Student: The target is a general stress protein from Clostridia with an FMN-binding split barrel domain. The sequence used, possibly one domain of it, is: MERKASEIQKQRIKEIESAADRLVGKCKIMFVSSVNENGYPRTCCVSKLKDAGFRDLVFVTSKRSEKQGKAKHFEANSKASICFQDGGDSLTLVGEVNFITDRAEMQNLWNENDKTFFPKGIDDSKIRFVHFHTLEATFWINHKFRTVKYK

The starting design is a 66-residue minibinder: QKWEKKRISSFDEFMSALSEEQKIIFRSIFGGELDENFDFRPFNKDDDEEDEDEDEDGGVYFYFLV

Folding the sequences together gives this model.
Amino acid sequence: MERKASEIQKQRIKEIESAADRLVGKCKIMFVSSVNENGYPRTCCVSKLKDAGFRDLVFVTSKRSEKQGKAKHFEANSKASICFQDGGDSLTLVGEVNFITDRAEMQNLWNENDKTFFPKGIDDSKIRFVHFHTLEATFWINHKFRTVKYK
Amino acid sequence: QKWEKKRISSFDEFMSALSEEQKIIFRSIFGGELDENFDFRPFNKDDDEEDEDEDEDGGVYFYFLV
Repeated sequence: MERKASEIQKQRIKEIESAADRLVGKCKIMFVSSVNENGYPRTCCVSKLKDAGFRDLVFVTSKRSEKQGKAKHFEANSKASICFQDGGDSLTLVGEVNFITDRAEMQNLWNENDKTFFPKGIDDSKIRFVHFHTLEATFWINHKFRTVKYK
Repeated sequence: QKWEKKRISSFDEFMSALSEEQKIIFRSIFGGELDENFDFRPFNKDDDEEDEDEDEDGGVYFYFLV
């Protein structure tokens, strides 16, 4: 009985995680929050560049704003959150960011449509590729609610 | 063609030259992050580079997807 209940619990977690991966995969836009120099959260509407499910997300930004901007905030504080929404479903992620600096990876992530903003491509000094890794997810999908922490 | 080179001399001209998809990307990269010192002209330059692309009237050339 105890073993069967544990297996049911694991299966329910896997199901909601799969649903979250599908939600993330179909969303082009995510709401990304950073911590500003005064300790307040600042949320921006951000286009998702790439995902590996809900656990790992990538977007591009610019360090052009010297005083306020996601890149500046993340340089000082890697803590972040991301929210996805689609209809009545939502997913709130708490995690941390790092900058991607491997040139092969940056070249694979490069989108030629961004040439207007970064004419030198990945060689632009202000371009920043940001990876977000999820440490905690709060699911509200198909009327089911759950929070899961990750290591 | 996909890319055209356009002469831009103001922020309003720059924004007007963007496609609707590019406006979304611009917001994603820069939105809510602009301050009173924002200067659209050096998008294609580092802070330590001279602005050699300006013509005599202060226009700067950019590439746009068409």

How does it sit on the target?

Tutor: All structures and binding effects here are computed, and none is measured. The binder's F14, L18, I25, F26, I29 and F30 gather around target F117. Its second helix also lies against target V46, S47, T61 and S62. The loop that follows passes target R64 and brings acidic side chains up to target K120 and K126. Each design is compared with the parent, meaning the best design so far.

Student: Binder N44, in that loop, rests against target P119. What does N44L do?

Tutor: It is expected to reduce affinity. The design has no reliably predicted position on the target, so the leucine's contacts are unknown. Asparagine may support a loop shape that leucine adopts less readily.

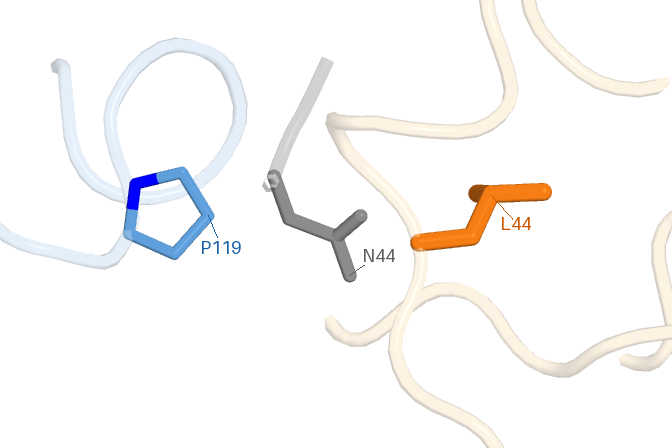
N44L is overlaid on the parent's pose near target P119, with the old side chain gray, the new one orange and target residues blue. These views use one predicted model apiece and draw its polar contacts as dashes; a bond that most other predictions lack is treated as absent in the text.

Student: Binder Q22, in the second helix, hydrogen bonds to target T116. Loop residue F43 lies against target R64 and bonds to it through its own backbone. What about Q22L with F43I?

Tutor: The pair is predicted to destabilize the complex, and the binder's placement becomes uncertain. A polar amide and an aromatic ring disappear together, so this design cannot tell us which matters.

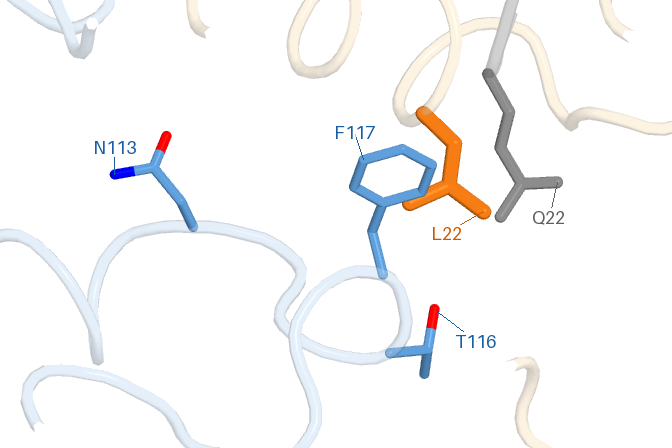
Q22L is shown with target N113, T116 and F117.

Student: Suppose Q22I replaces that partner of target T116, while D35T changes a loop residue that only grazes target Q68?

Tutor: Affinity is expected to fall, with no dependable binding arrangement. Isoleucine branches close to the backbone and may suit the helix less well than glutamine, though D35T could also contribute.

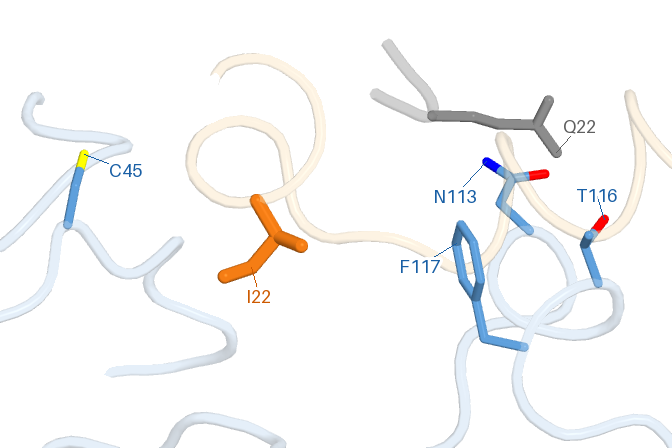
Q22I is overlaid on the parent's pose beside target C45, N113, T116 and F117.

Student: In the binder's first strand, W3 leans on target N113 and K115. How does W3F fare?

Tutor: Predicted affinity is about the same, so the parent stays. F3 meets target E112 and K115, suggesting that a smaller aromatic ring can serve here. The hydrogen bond from binder Q22 to target T116 also disappears without an evident cost.

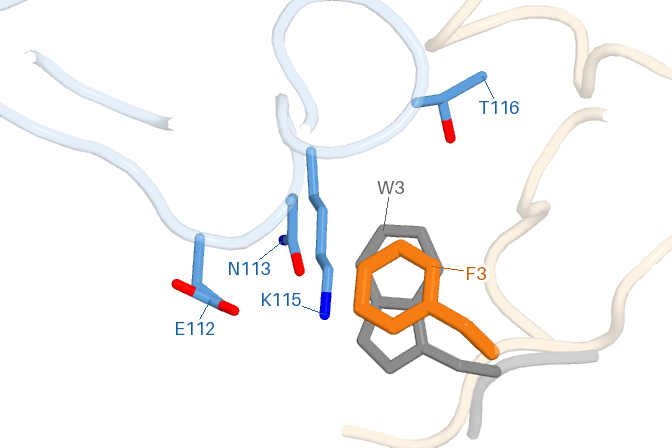
W3F appears with target E112, N113, K115 and T116.

Student: Binder F30, in the second helix, sits against target S62, R64 and F117. What if F30I is combined with Q22H, at the position bonded to target T116?

Tutor: Together they are predicted to destabilize the complex. No trustworthy contacts emerge. Isoleucine may cover less surface than the flat ring, and histidine is less flexible than glutamine, but their effects cannot be separated.

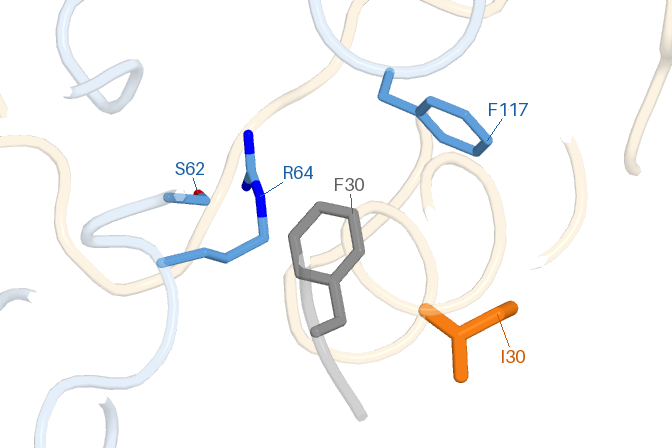
F30I is overlaid on the parent's pose among target S62, R64 and F117.

Student: And F30Q alone, replacing the ring between those same three target residues?

Tutor: That substitution is expected to reduce affinity, and it leaves the binding geometry unresolved. Here the loss does trace to position 30. Phenylalanine can lie against both an aromatic ring and the long side chain of arginine, a role glutamine probably fills poorly.

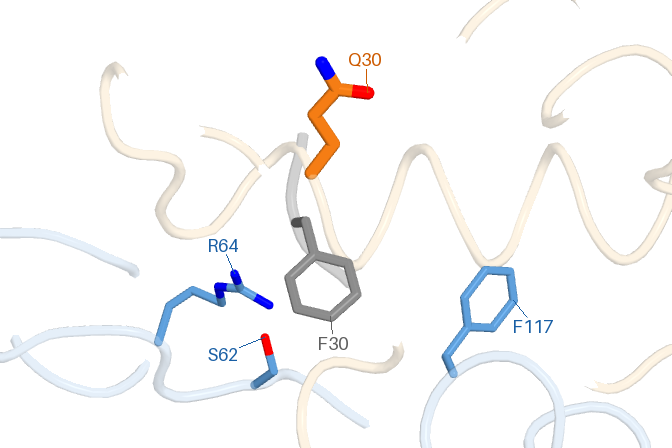
F30Q is shown with target S62, R64 and F117.

Student: On the same helix, S28 contacts target V46 and S47, hydrogen bonds to the S47 backbone, and uses its own backbone to bond to target K70. Binder E33 forms a salt bridge with target R42 and touches target G69. What happens with S28T and E33W?

Tutor: The prediction is a destabilized complex with no clear pose. Threonine may crowd a tight site, while tryptophan adds bulk and removes a charge that complements the target. Either could be responsible.

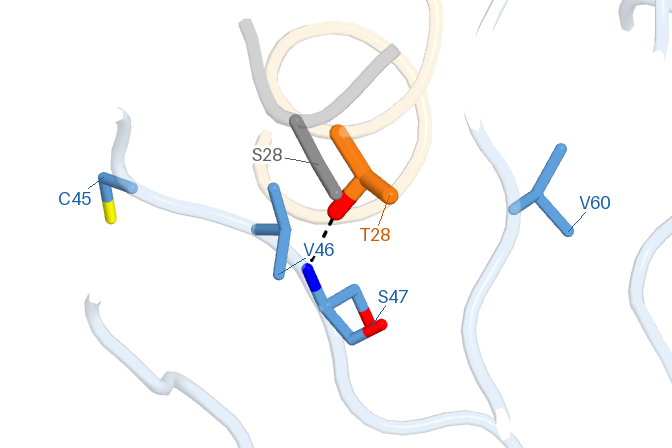
S28T appears beside target C45, V46, S47 and V60.

Student: What about S28I with F30Q, changing the serine by target S47 and the ring by target F117?

Tutor: Reduced affinity is expected, and the binder cannot be placed with confidence. Isoleucine lacks serine's hydroxyl, but F30Q is already unfavorable alone, so this says little about S28I itself.

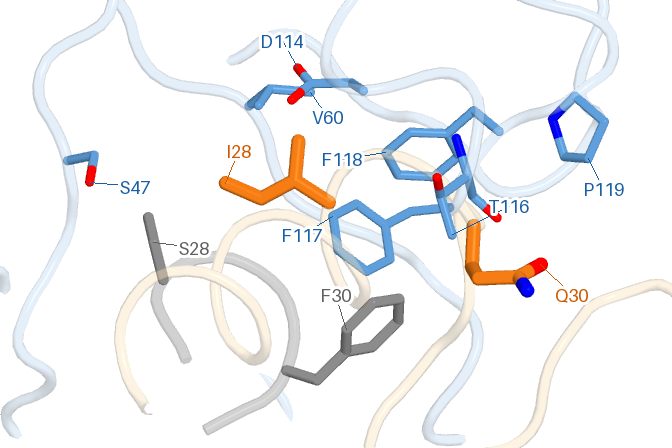
S28I and F30Q are overlaid on the parent's pose, with target residues including S47, V60, F117 and F118.

Student: Binder F38, in the loop, also lies against target R64. What does F38I do?

Tutor: It is expected to leave affinity essentially unchanged, and the starting design remains the parent. I38 makes no consistent target contact, and the bond from binder Q22 to target T116 is again lost. This ring seems more dispensable than that of binder F30.

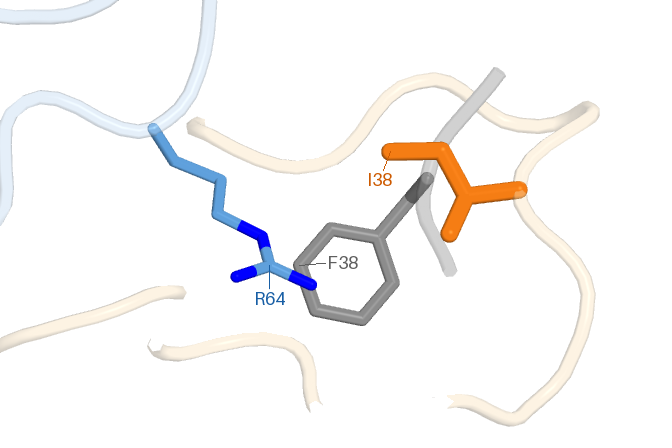
F38I is shown with target R64.

Student: Binder G32, late in the second helix, makes a backbone hydrogen bond to target R42. What follows from G32D?

Tutor: It is expected to enhance affinity, and this design becomes the parent. D32 fits against target C44, G69 and K70, forming a salt bridge with that lysine and a hydrogen bond to its backbone. The gain plausibly comes from placing a short acidic side chain where glycine offers none.

Its neighbors shift too. Binder I29 gains target V60 but loses target F117 and its bond to target T61. Binder F30 reaches target F118, and binder E33 leaves target G69 and bonds to target S62.

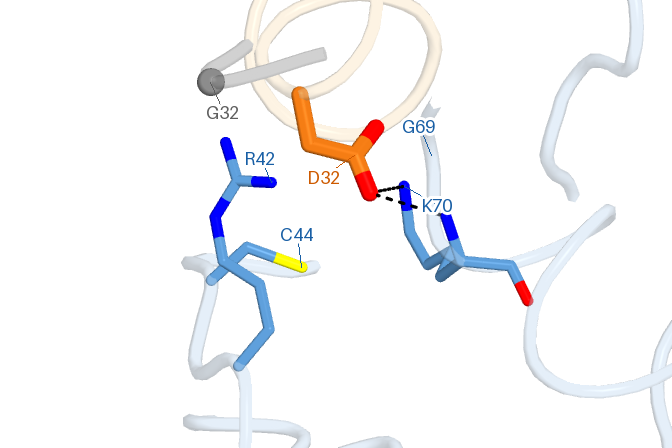
G32D appears among target R42, C44, G69 and K70.

Student: In this parent, binder loop residue D47 only brushes target S125, and E54 has no regular partner. How do D47E and E54I compare?

Tutor: Predicted stability hardly moves, so neither is kept. E47 reaches target K126 and forms a salt bridge, while I54 stays unengaged. An exposed salt bridge on a flexible loop may add little, because water competes for both charges.

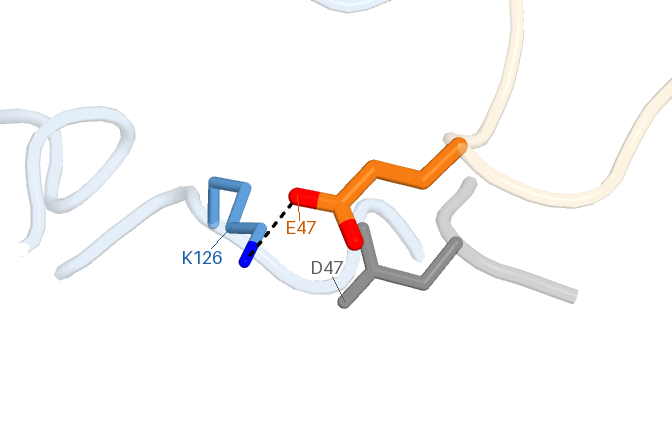
D47E is shown with target K126.

Student: Binder Q22 now makes only glancing contact with target N113, T116 and F117. What about Q22V alone?

Tutor: It is predicted to destabilize the complex greatly, leaving no reliable pose. Those light contacts do not explain so large a loss. Glutamine may help maintain the helix or its polar surroundings, which would also fit the designs carrying leucine, isoleucine or histidine here, although each of those has another substitution.

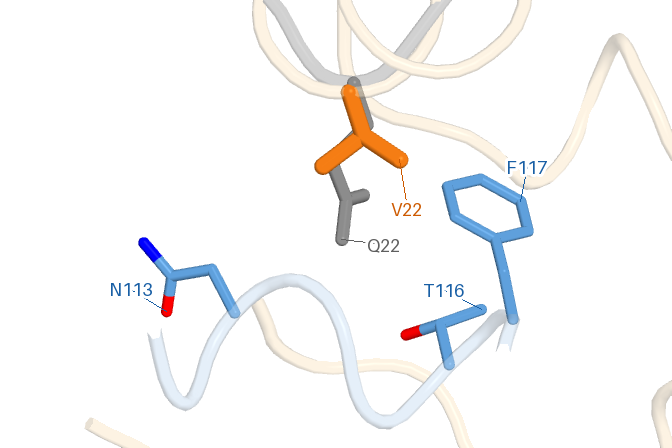
Q22V appears with target N113, T116 and F117.

Student: Binder L18, in the loop between the helices, rests on target F117. What is the effect of L18N?

Tutor: A large reduction in affinity is expected. Where the binder would sit is unclear. Asparagine is close to leucine in size but polar, so it probably disrupts the hydrophobic cluster around target F117 and perhaps the binder's own packing.

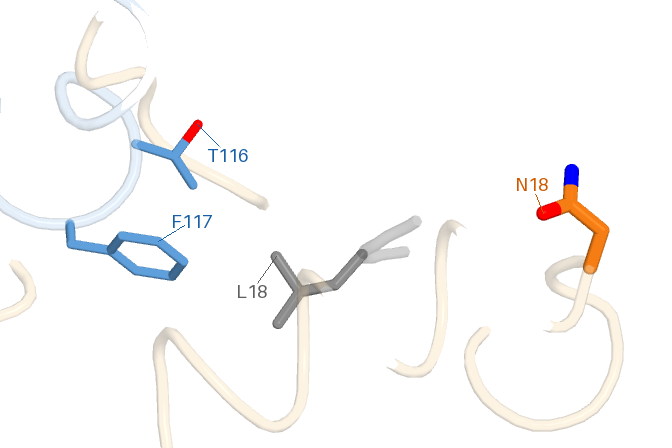
L18N is overlaid on the parent's pose near target T116 and F117.

Student: Binder D32 pairs with target K70. Next to it, E33 hydrogen bonds to target S62 and the backbone of target R64 and S65, while its own backbone bonds to target Q68. What do D32N and E33D do?

Tutor: They are predicted to destabilize the complex. N32 merely skims target R42, T43 and C44. D33 forms a salt bridge with target R42, touches target Q68 and bonds to the backbone of target G69.

Binder I29 recovers its earlier interactions with target T61 and F117, and binder F43 also meets that ring. However, binder F30 loses target F118, and binder L34 loses a backbone bond to target Q68. The missing charge at 32, the shorter reach at 33, or both may be the cause.

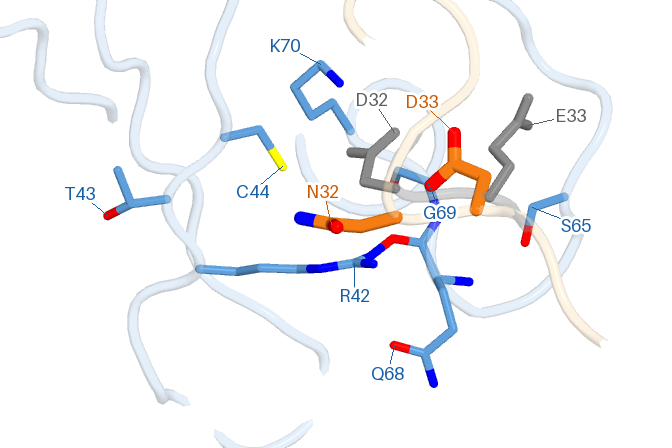
D32N and E33D are shown with target R42, T43, C44, S65, Q68, G69 and K70.

Student: L65, in the binder's second strand, has faint contact with target N113. How does L65P fare?

Tutor: It is predicted to stabilize the complex, and joins G32D in the parent. P65 only grazes target T116, so the contacts do not account for the gain. Proline restricts the backbone and might steady the end of the chain.

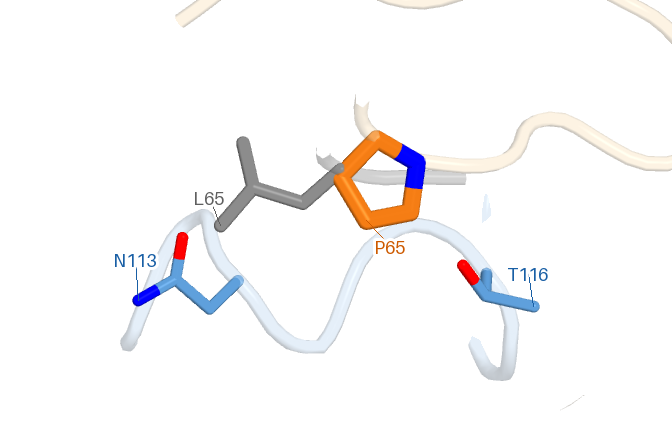
L65P appears near target N113 and T116.

Student: Binder F43 now lies just within reach of target R64 and D124. What does F43I do by itself?

Tutor: Expected affinity holds about level, and the parent stays. I43 lightly touches target R64. Binder N44 gains contact with target P119, while binder E33 loses target K63. The ring at 43 appears unnecessary in this parent.

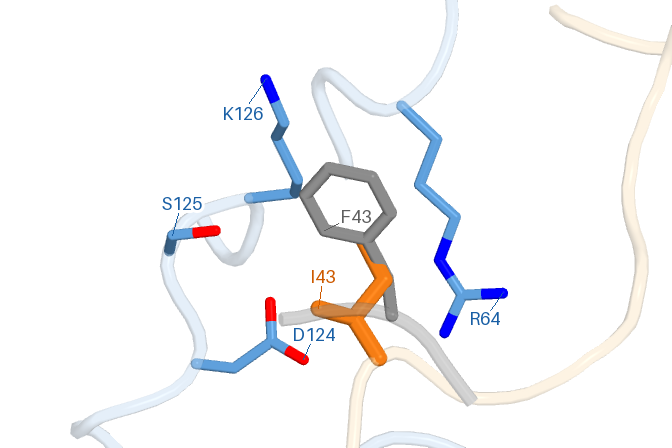
F43I is shown with target R64, D124, S125 and K126.

Student: Its neighbor, binder P42, has marginal contact with target R64 and P119. What if P42K accompanies F43I?

Tutor: This pair is expected to enhance affinity, and both are carried forward. The backbones of binder K42, I43 and K45 all hydrogen bond to target R64, and I43 settles against target F117. Binder D32 gains a backbone bond to target R42, and binder N44 meets target P119. Meanwhile binder F30 loses target F118, and binder E33 loses target S62.

Since F43I alone makes little difference, P42K seems to matter, either itself or in combination. Removing proline may free the loop to turn its backbone toward the arginine.

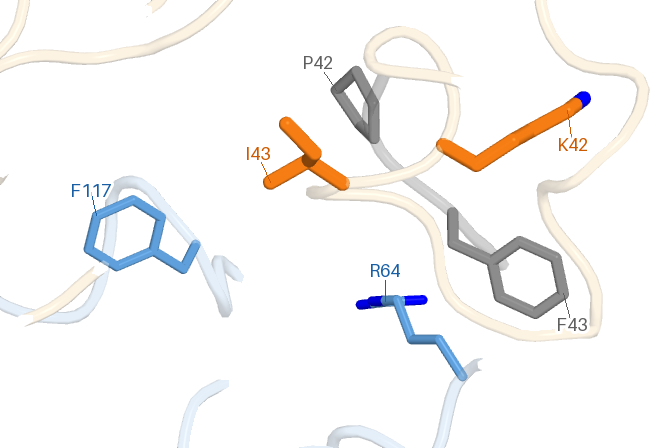
P42K and F43I appear with target R64 and F117, with the earlier binder overlaid on the new pose.

Student: Further along the loop, binder D46 forms a salt bridge with target K120 and hydrogen bonds to the side chain and backbone of target S125. It also sits near the like charge of target D124. What about D46K?

Tutor: The charge reversal is expected to reduce affinity, so it is not kept. K46 lies against target K120, putting positive charges together, and the bonds to target S125 are gone. Binder K45 also loses its bond to target R64, and binder E50 its salt bridge with target K126. Aspartate's favorable partners apparently outweigh its acidic neighbor.

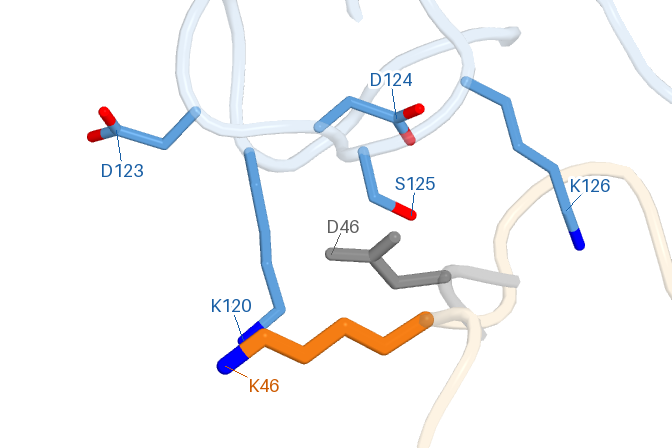
D46K is shown with target K120, D123, D124, S125 and K126.

Student: Which design ranks highest overall?

Tutor: The one carrying G32D, P42K, F43I and L65P, which together are expected to enhance affinity greatly over the start. Its interface is confidently predicted, and its sequence is: QKWEKKRISSFDEFMSALSEEQKIIFRSIFGDELDENFDFRKINKDDDEEDEDEDEDGGVYFYFPV

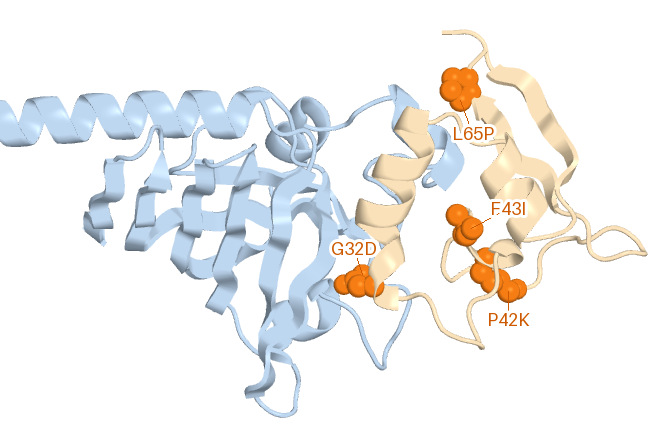
The whole complex shows the target in pale blue and the binder in pale orange, with G32D, P42K, F43I and L65P as orange spheres.

Student: So what does this target want from a binder?

Tutor: The predictions favor a hydrophobic cluster around target F117, supplied by binder F14, L18, I25, F26, F30 and I43. Along the second helix, they favor aspartate at 32 facing target K70 and retaining glutamine at 22. Small S28 and the long acidic side chain of E33 also look worth keeping, though that evidence comes from paired substitutions.

In the loop, they favor a backbone able to bond to target R64, asparagine at 44, and aspartate at 46 beside target K120 and S125. Proline at 65 is favored for unclear reasons, while binder positions 3, 38, 47 and 54 tolerate the substitutions tried. The predictions argue against polar replacements at 18 or 30, valine at 22, leucine at 44, lysine at 46, and neutralizing 32 while shortening 33.